Biochemist: The starting design is a 68-residue minibinder against a bacterial TIGR04076 family protein.

Target: MYKVKIEVIKTHFDEDLAKEFGVDSVCPMHKVGESFISLGFDKPQGFCDEAWKAIYQYVFALAHSDRENVFYFKDWIKKPGIAINSCNDGIRPVIFKLTRLDSKAQIDDFYKE

Starting binder: SMSKEEQIEKVKSMSKEELDEYLKNSSGPILDAYEMNKKEGYTPRQIAKPVLHYLGFSDSELAELRKN

Predicted starting complex, target first:
Amino acid sequence: MYKVKIEVIKTHFDEDLAKEFGVDSVCPMHKVGESFISLGFDKPQGFCDEAWKAIYQYVFALAHSDRENVFYFKDWIKKPGIAINSCNDGIRPVIFKLTRLDSKAQIDDFYKE
Amino acid sequence: SMSKEEQIEKVKSMSKEELDEYLKNSSGPILDAYEMNKKEGYTPRQIAKPVLHYLGFSDSELAELRKN
Repeated sequence: MYKVKIEVIKTHFDEDLAKEFGVDSVCPMHKVGESFISLGFDKPQGFCDEAWKAIYQYVFALAHSDRENVFYFKDWIKKPGIAINSCNDGIRPVIFKLTRLDSKAQIDDFYKE
Repeated sequence: SMSKEEQIEKVKSMSKEELDEYLKNSSGPILDAYEMNKKEGYTPRQIAKPVLHYLGFSDSELAELRKN
């Protein structure tokens, strides 16, 4: 399977919802310019647990396809081997660029006999 | 529905041939994982690891159950 790069490319902040629900800042977990490497199946060290729950299936799909158009939304993303996803925060989401790398990961046995 | 523990025990109890048949008859991203990693020379038991991660199992859950 291919390794996948996860880059923090943008943060959002919905001012109206933030004011209503008492959110004072953009996401404290990640900032623009951070990057991480997944082996195609694992959460990288230091990556937000809740963001991982939002994006891990897209990481997996990129890791296991040689195709340009991995996702059913191919008409929305015209760049090969890339996905754009957010975490599940509805007020201050973080936007990630996922890139399938040319390098491959090694897989251990699930269970040794 | 089957619990995470029951799913792990099911996978642990499968022979190489049973696990290959199970993965081969999957669909979507799991089938993609089977086909790609099989071509790369990985065994069904090796391929099961990324597949279990796709199904929502963590490294700590998998490591804990491997001790038993």

How does it sit?

Structural biologist: Mainly on its third and fourth helices. Helix 3 lies against target F60, H64 and the N-terminus, while helix 4 meets target F41, F60 and the stretch from I107 to Y111. All structures and binding effects here are computed, and none has been tested experimentally.

Biochemist: Suppose the binder carries H53R. Does it become a poorer binder?

Structural biologist: Yes, a poorer one is predicted. H53, on helix 4, rests against target F41 and hydrogen-bonds to its backbone. With the longer, charged arginine, no reliable pose emerges in this sequence, so contacts cannot explain the loss. The starting design remains the running best.

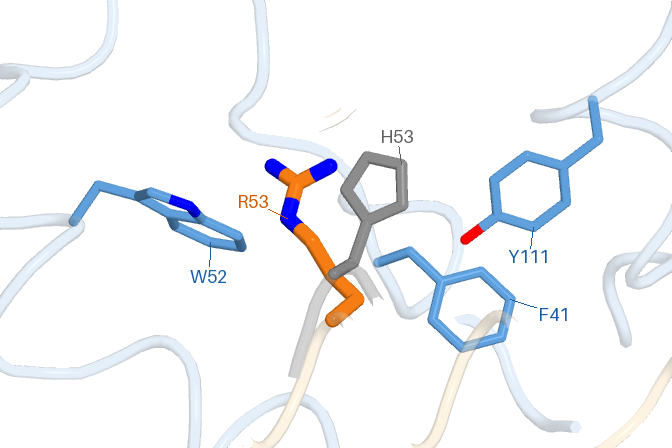
H53R beside target F41, W52 and Y111, with the old side chain gray, the new one orange and target residues blue. The close-ups each come from a single predicted structure, whose polar contacts are dashed; the text goes by what most predictions agree on, which may be fewer bonds.

Biochemist: Would N37H/H53Y/A63R hurt how it sticks?

Structural biologist: No, it is predicted to help. On helix 3, H37 keeps the hydrogen bond to target H64 and packs against target M1 instead of bonding to its backbone. Y53 still leans on target F41, without the backbone bond, and position 63 on helix 5 has no lasting contact before or after. The binder shifts, bringing its P29 against target A61 and breaking the salt bridge from its E40 to target K104. No substitution can take sole credit, and all three enter the running best.

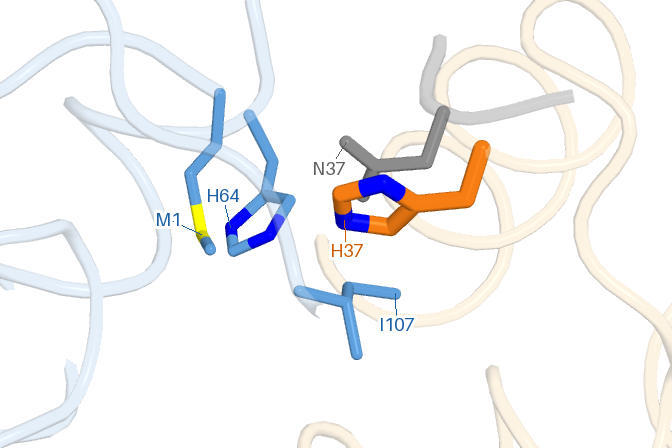
N37H with target M1, H64 and I107.

Biochemist: Is P50I/L55F something I'd regret ordering, binding-wise?

Structural biologist: No, predicted binding improves. Both sit on helix 4. P50 touches target F41 and I107, and I50 also reaches target M1 and F110. Isoleucine plausibly fills this hydrophobic space better and restores a backbone NH to the helix. Position 55 only grazes target Y56 either way, though its contribution isn't isolated. Both carry forward.

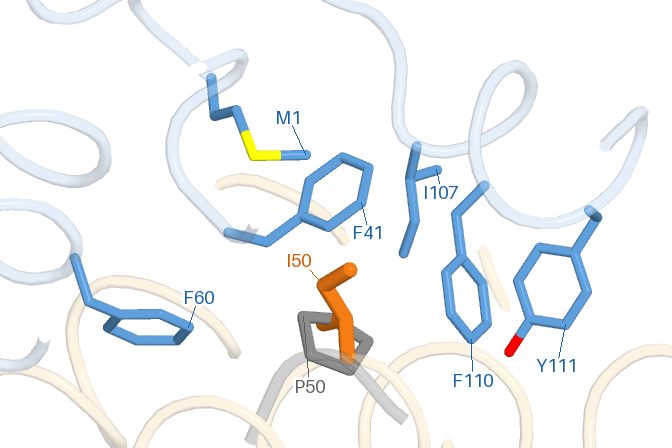
P50I among target M1, F41, F60, I107, F110 and Y111.

Biochemist: Should P29W count as a gain-of-binding variant?

Structural biologist: No, it loses binding in the prediction. P29, on helix 3, sits against target F60 and A61. Tryptophan keeps target A61 but leaves F60 for target Q57, Y58 and F71, and binder D32 comes off target H64. The compact proline may let the helix seat more closely, and it stays.

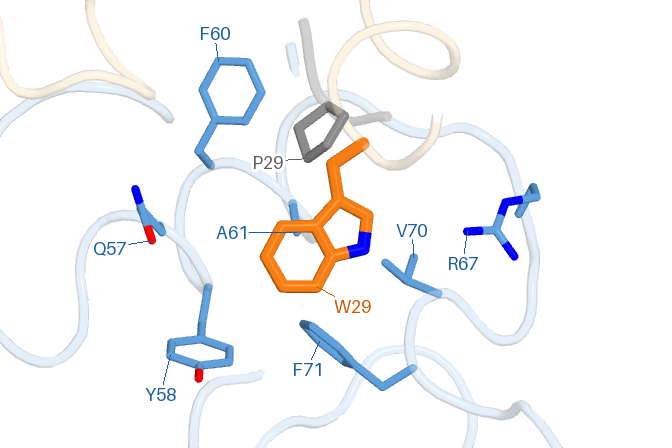
P29W with target Q57, Y58, F60, A61 and F71.

Biochemist: Does H37F/Y53F/Y54M weaken or strengthen the grip?

Structural biologist: It is predicted to weaken it greatly. No dependable pose results. Phenylalanine cannot make the hydrogen bond from H37 to target H64, position 53 loses its hydroxyl, and methionine replaces the Y54 ring that lies on target Q57 and F60. Any of these could matter, and none is kept.

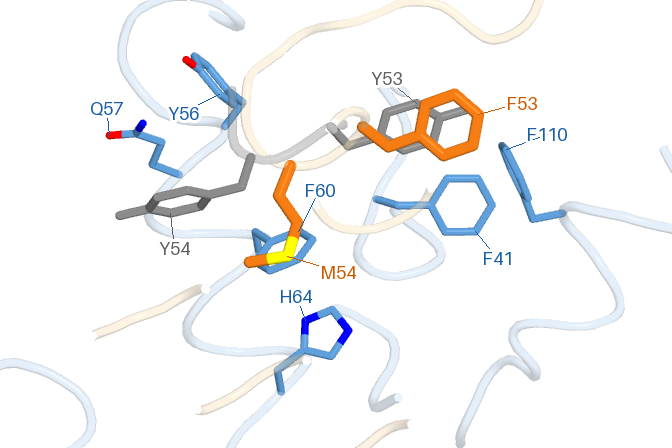
Y53F and Y54M laid onto the earlier design's pose, near target F41, Q57, F60 and F110.

Biochemist: What would you expect Y42F/Y53W to do to binding, if anything?

Structural biologist: I'd expect it to weaken considerably. In the binder's loop, Y42 hydrogen-bonds to target D108, and that bond is absent with F42. W53 reaches target G40 and W52 and bonds to the target F41 backbone, but leaves target F110. The pose shifts, and binder I50 loses target F41. The missing hydroxyl or the bulkier ring could be responsible. The running best stands.

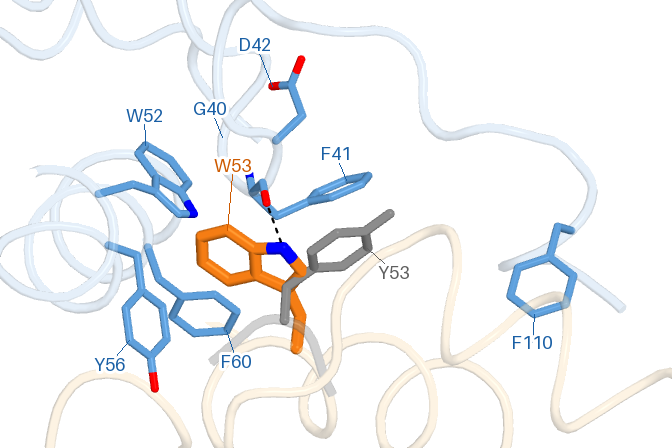
Y53W with target G40, F41, W52, F60 and F110.

Biochemist: Suppose P29F is present. Is this a poorer binder?

Structural biologist: Yes, a much poorer one by prediction. Phenylalanine leaves target F60 and reaches target V70 and F71. Binder D32, A33 and H37 all stop packing against target H64, despite a new backbone bond to it from A33. As with tryptophan, a large ring seems to unseat helix 3, so P29 stays.

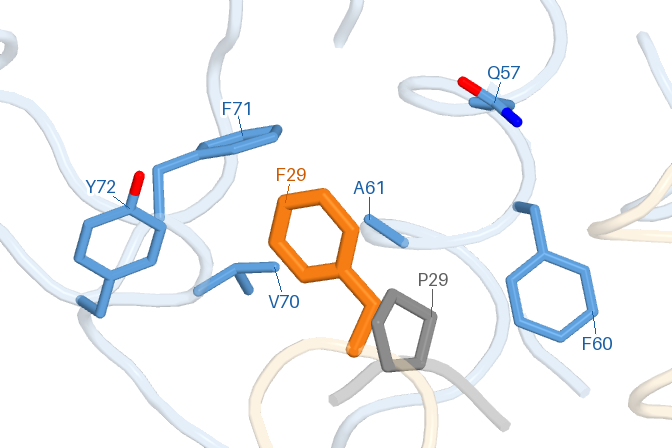
P29F with target F60, A61, V70 and F71.

Biochemist: Would H37N/Y53H/G56I hurt its hold on the target?

Structural biologist: Yes, it's predicted to hurt badly. N37 and H53, the starting residues, recover their bonds to the backbones of target M1 and F41, and I56 in the binder's loop adds contact with target K53. However, binder K49 and I50 both lose target F110. That packing may outweigh the gains, or the loop may need glycine's flexibility. Nothing carries forward.

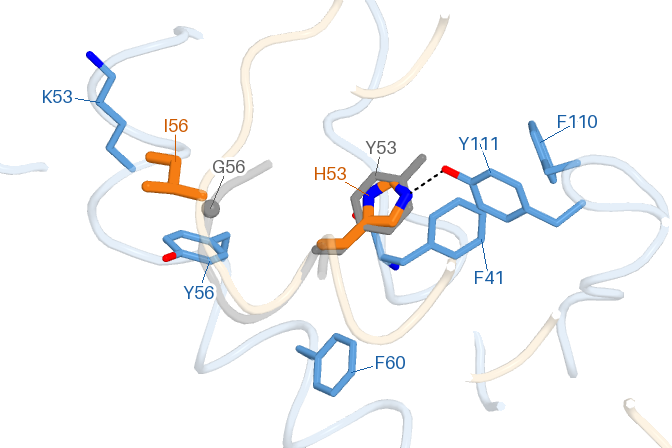
Y53H and G56I with target F41, K53, Y56, F110 and Y111.

Biochemist: Would I regret ordering Y53R?

Structural biologist: No, it improves modelled binding and becomes the running best. Y53 lies against target F41, F60 and F110. Arginine packs against target F41 and Y111, hydrogen-bonding to the former's backbone and to the latter. Binder Y42 and Q46 also engage target K112, although H37 loses target M1 and I107. Arginine here is unfavorable in the starting design, so its benefit apparently depends on the substitutions adopted since.

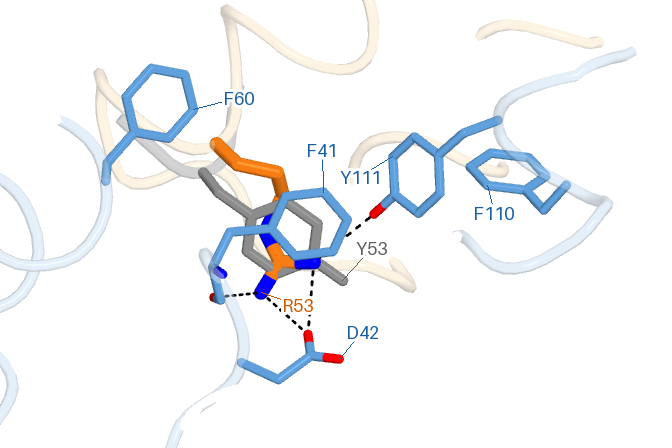
Y53R with target F41, D42, F60, F110 and Y111.

Biochemist: Should A33Q/Y54H/L62K be considered a gain-of-binding variant?

Structural biologist: No, predicted binding drops sharply, with no trustworthy pose. In the running best, A33 fits against target F60 and H64, Y54 against target Q57 and F60, and L62 on helix 5 against target F110 and Y111. More polar side chains may suit these largely aromatic surfaces poorly, but their effects can't be separated. The design is dropped.

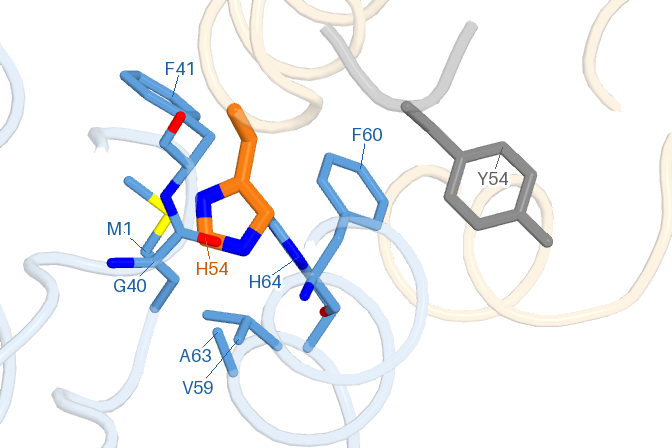
Y54H laid onto the earlier design's pose, near target F41, F60 and H64.

Biochemist: Does D32V/Y54E loosen or tighten the grip?

Structural biologist: It loosens it greatly in the prediction, and the binder's placement becomes uncertain. Valine cannot form the salt bridge from D32, on helix 3, to target R67, while glutamate puts a charge where the Y54 ring covers target F60. Either could be costly, and neither is retained.

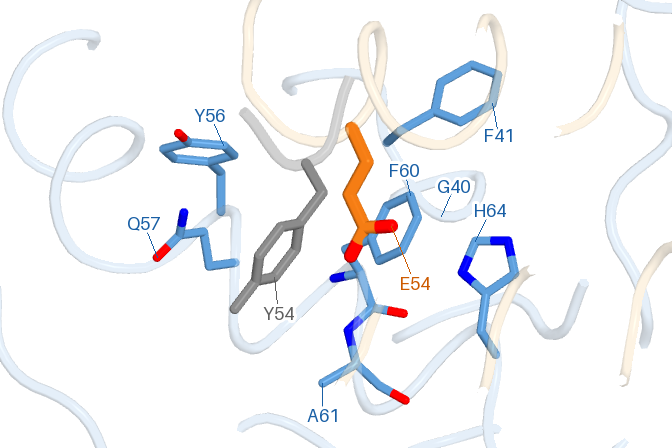
Y54E laid onto the earlier design's pose, near target Y56, Q57 and F60.

Biochemist: What do you expect from A33K alone?

Structural biologist: Much weaker predicted binding. Alanine's methyl group tucks against target F60 and H64, probably leaving little room for a long, charged lysine, though there is no convincing pose to confirm that. A33 stays.

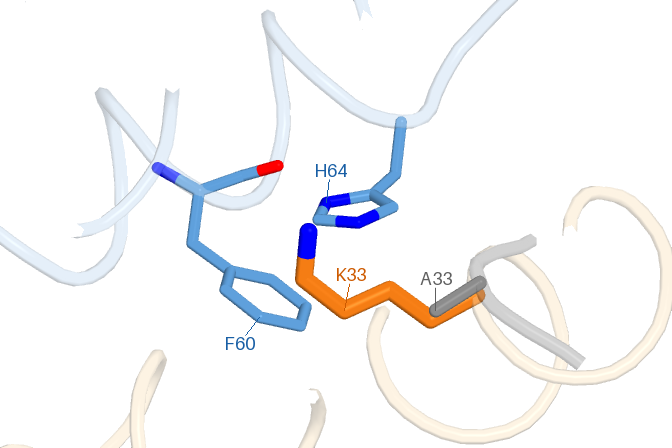
A33K laid onto the earlier design's pose, beside target F60 and H64.

Biochemist: Suppose it has A33T/M36F/K49R. Does it bind more poorly?

Structural biologist: Yes, far more poorly by prediction, with no settled pose. Threonine adds a branch at position 33. Phenylalanine replaces the flexible M36, which fits against target M1, Y2 and H64, and arginine replaces K49, which bonds to the target F110 backbone. Crowding on helix 3 is plausible but unproven. The running best is unchanged.

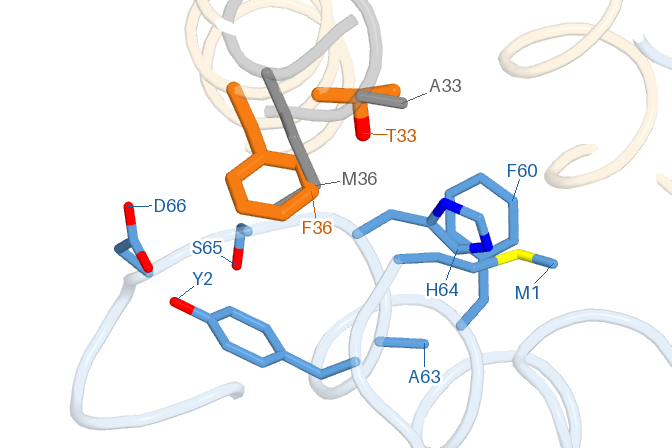
M36F and A33T with target M1, Y2, F60 and H64.

Biochemist: Would R66L hurt how it sticks?

Structural biologist: No, it is actually predicted to help. R66, on helix 5, lies against target F110 and forms a salt bridge with target E113, whereas leucine merely brushes that F110. The contacts don't explain the gain. L66 joins the running best.

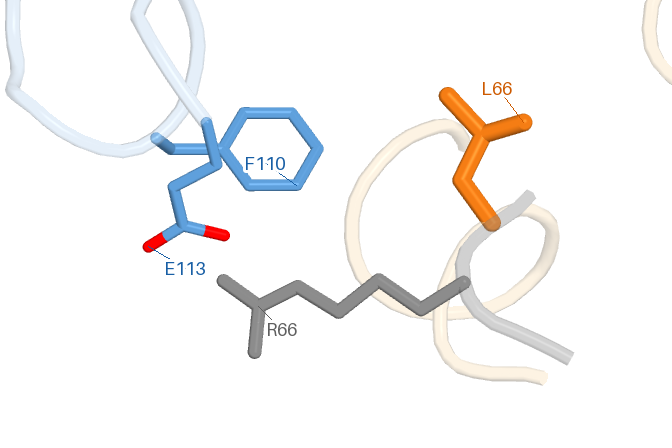
R66L with target F110 and E113.

Biochemist: Is A33G an order I'd regret?

Structural biologist: Probably, since computed binding gets much worse. Glycine loses target F60 and hardly reaches target H64. Binder I30 now meets target F60, but E40 loses its salt bridge to target K104, and Q46 its bond to target K112. The methyl group may both fill space and steady the helix, so alanine remains.

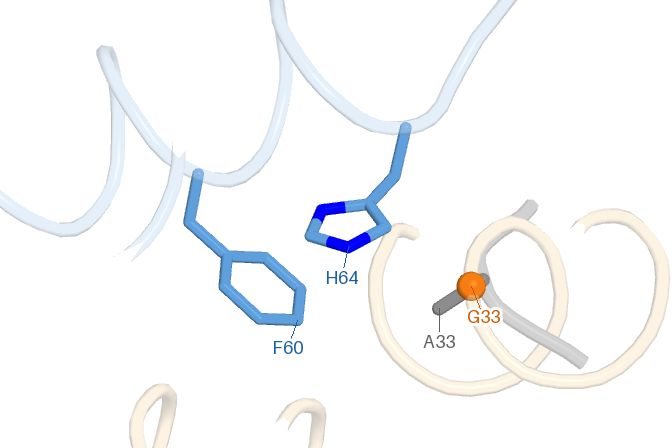
A33G with target F60 and H64.

Biochemist: Is A33M a gain-of-binding variant?

Structural biologist: No, a large loss is predicted. Methionine still touches target F60 and H64, but binder P29 comes off the former, and binder D32 and H37 stop packing against the latter. It seems to prop the helix away, despite a new salt bridge from binder K39 to target D66. Alanine is kept.

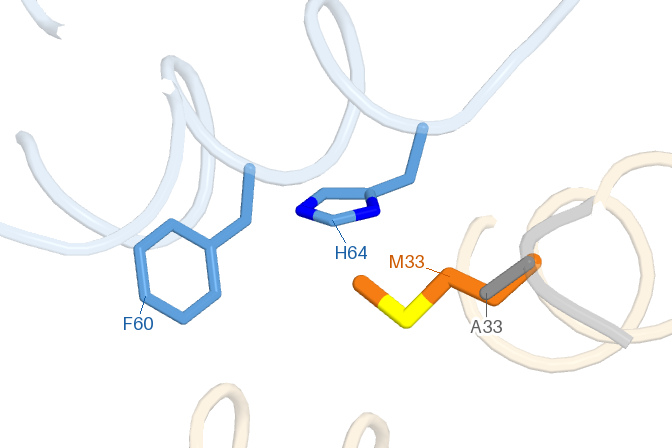
A33M with target F60 and H64.

Biochemist: Does Q46K/R53D/L62F weaken or strengthen the grip?

Structural biologist: It weakens the predicted grip severely and leaves no credible pose. In the running best, R53 forms a salt bridge with target D42, which aspartate would probably repel. The bond from Q46 to the target K112 backbone and the fit of L62 against target F110 and Y111 may suffer too. None is adopted.

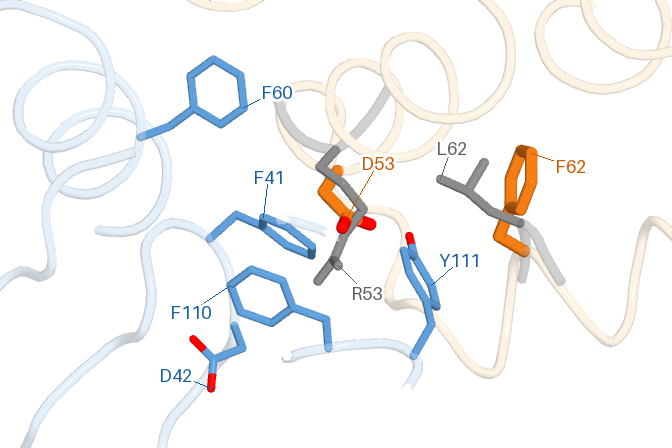
R53D and L62F with target F41, D42, F110 and Y111.

Biochemist: Which design is best overall?

Structural biologist: The one carrying N37H/P50I/H53R/L55F/A63R/R66L. It is predicted to bind far better than the start, with a confidently modelled interface.

Its sequence is: SMSKEEQIEKVKSMSKEELDEYLKNSSGPILDAYEMHKKEGYTPRQIAKIVLRYFGFSDSELRELLKN

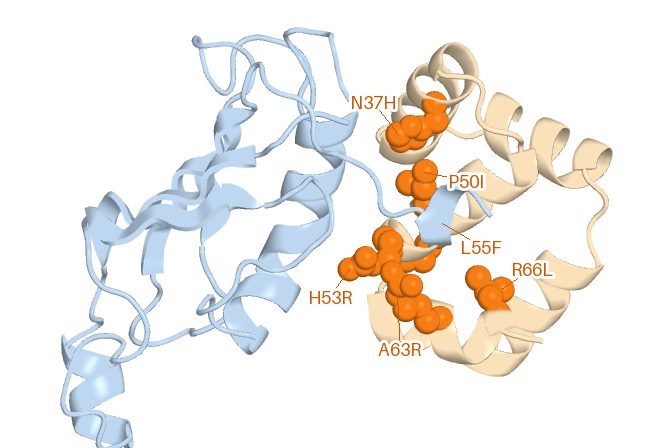
The whole final complex, with the target pale blue, the binder pale orange and side chains that differ from the start as orange spheres.

Biochemist: So what does this target want from a binder?

Structural biologist: The predictions favor a close fit of helix 3 against target F60 and H64, with compact P29 and A33. The evidence is clearest there, as aromatics at 29 and glycine, lysine or methionine at 33 each lower predicted binding alone. Nearby, binder H37 hydrogen-bonds to target H64, D32 pairs with target R67, and M36 covers the target's N-terminus.

On helix 4, they favor hydrophobic I50 and aromatic Y54 against target F60, although both are changed only alongside other positions. In that setting, R53 supplies packing, hydrogen bonds and positive charge to target F41, Y111 and D42. Binder K49, L62 and R63 meet target F110, and leucine is preferred to arginine at 66.

They argue against crowding helix 3 or removing the methyl group at 33 and, less directly, against replacing Y54 or placing an acid opposite target D42.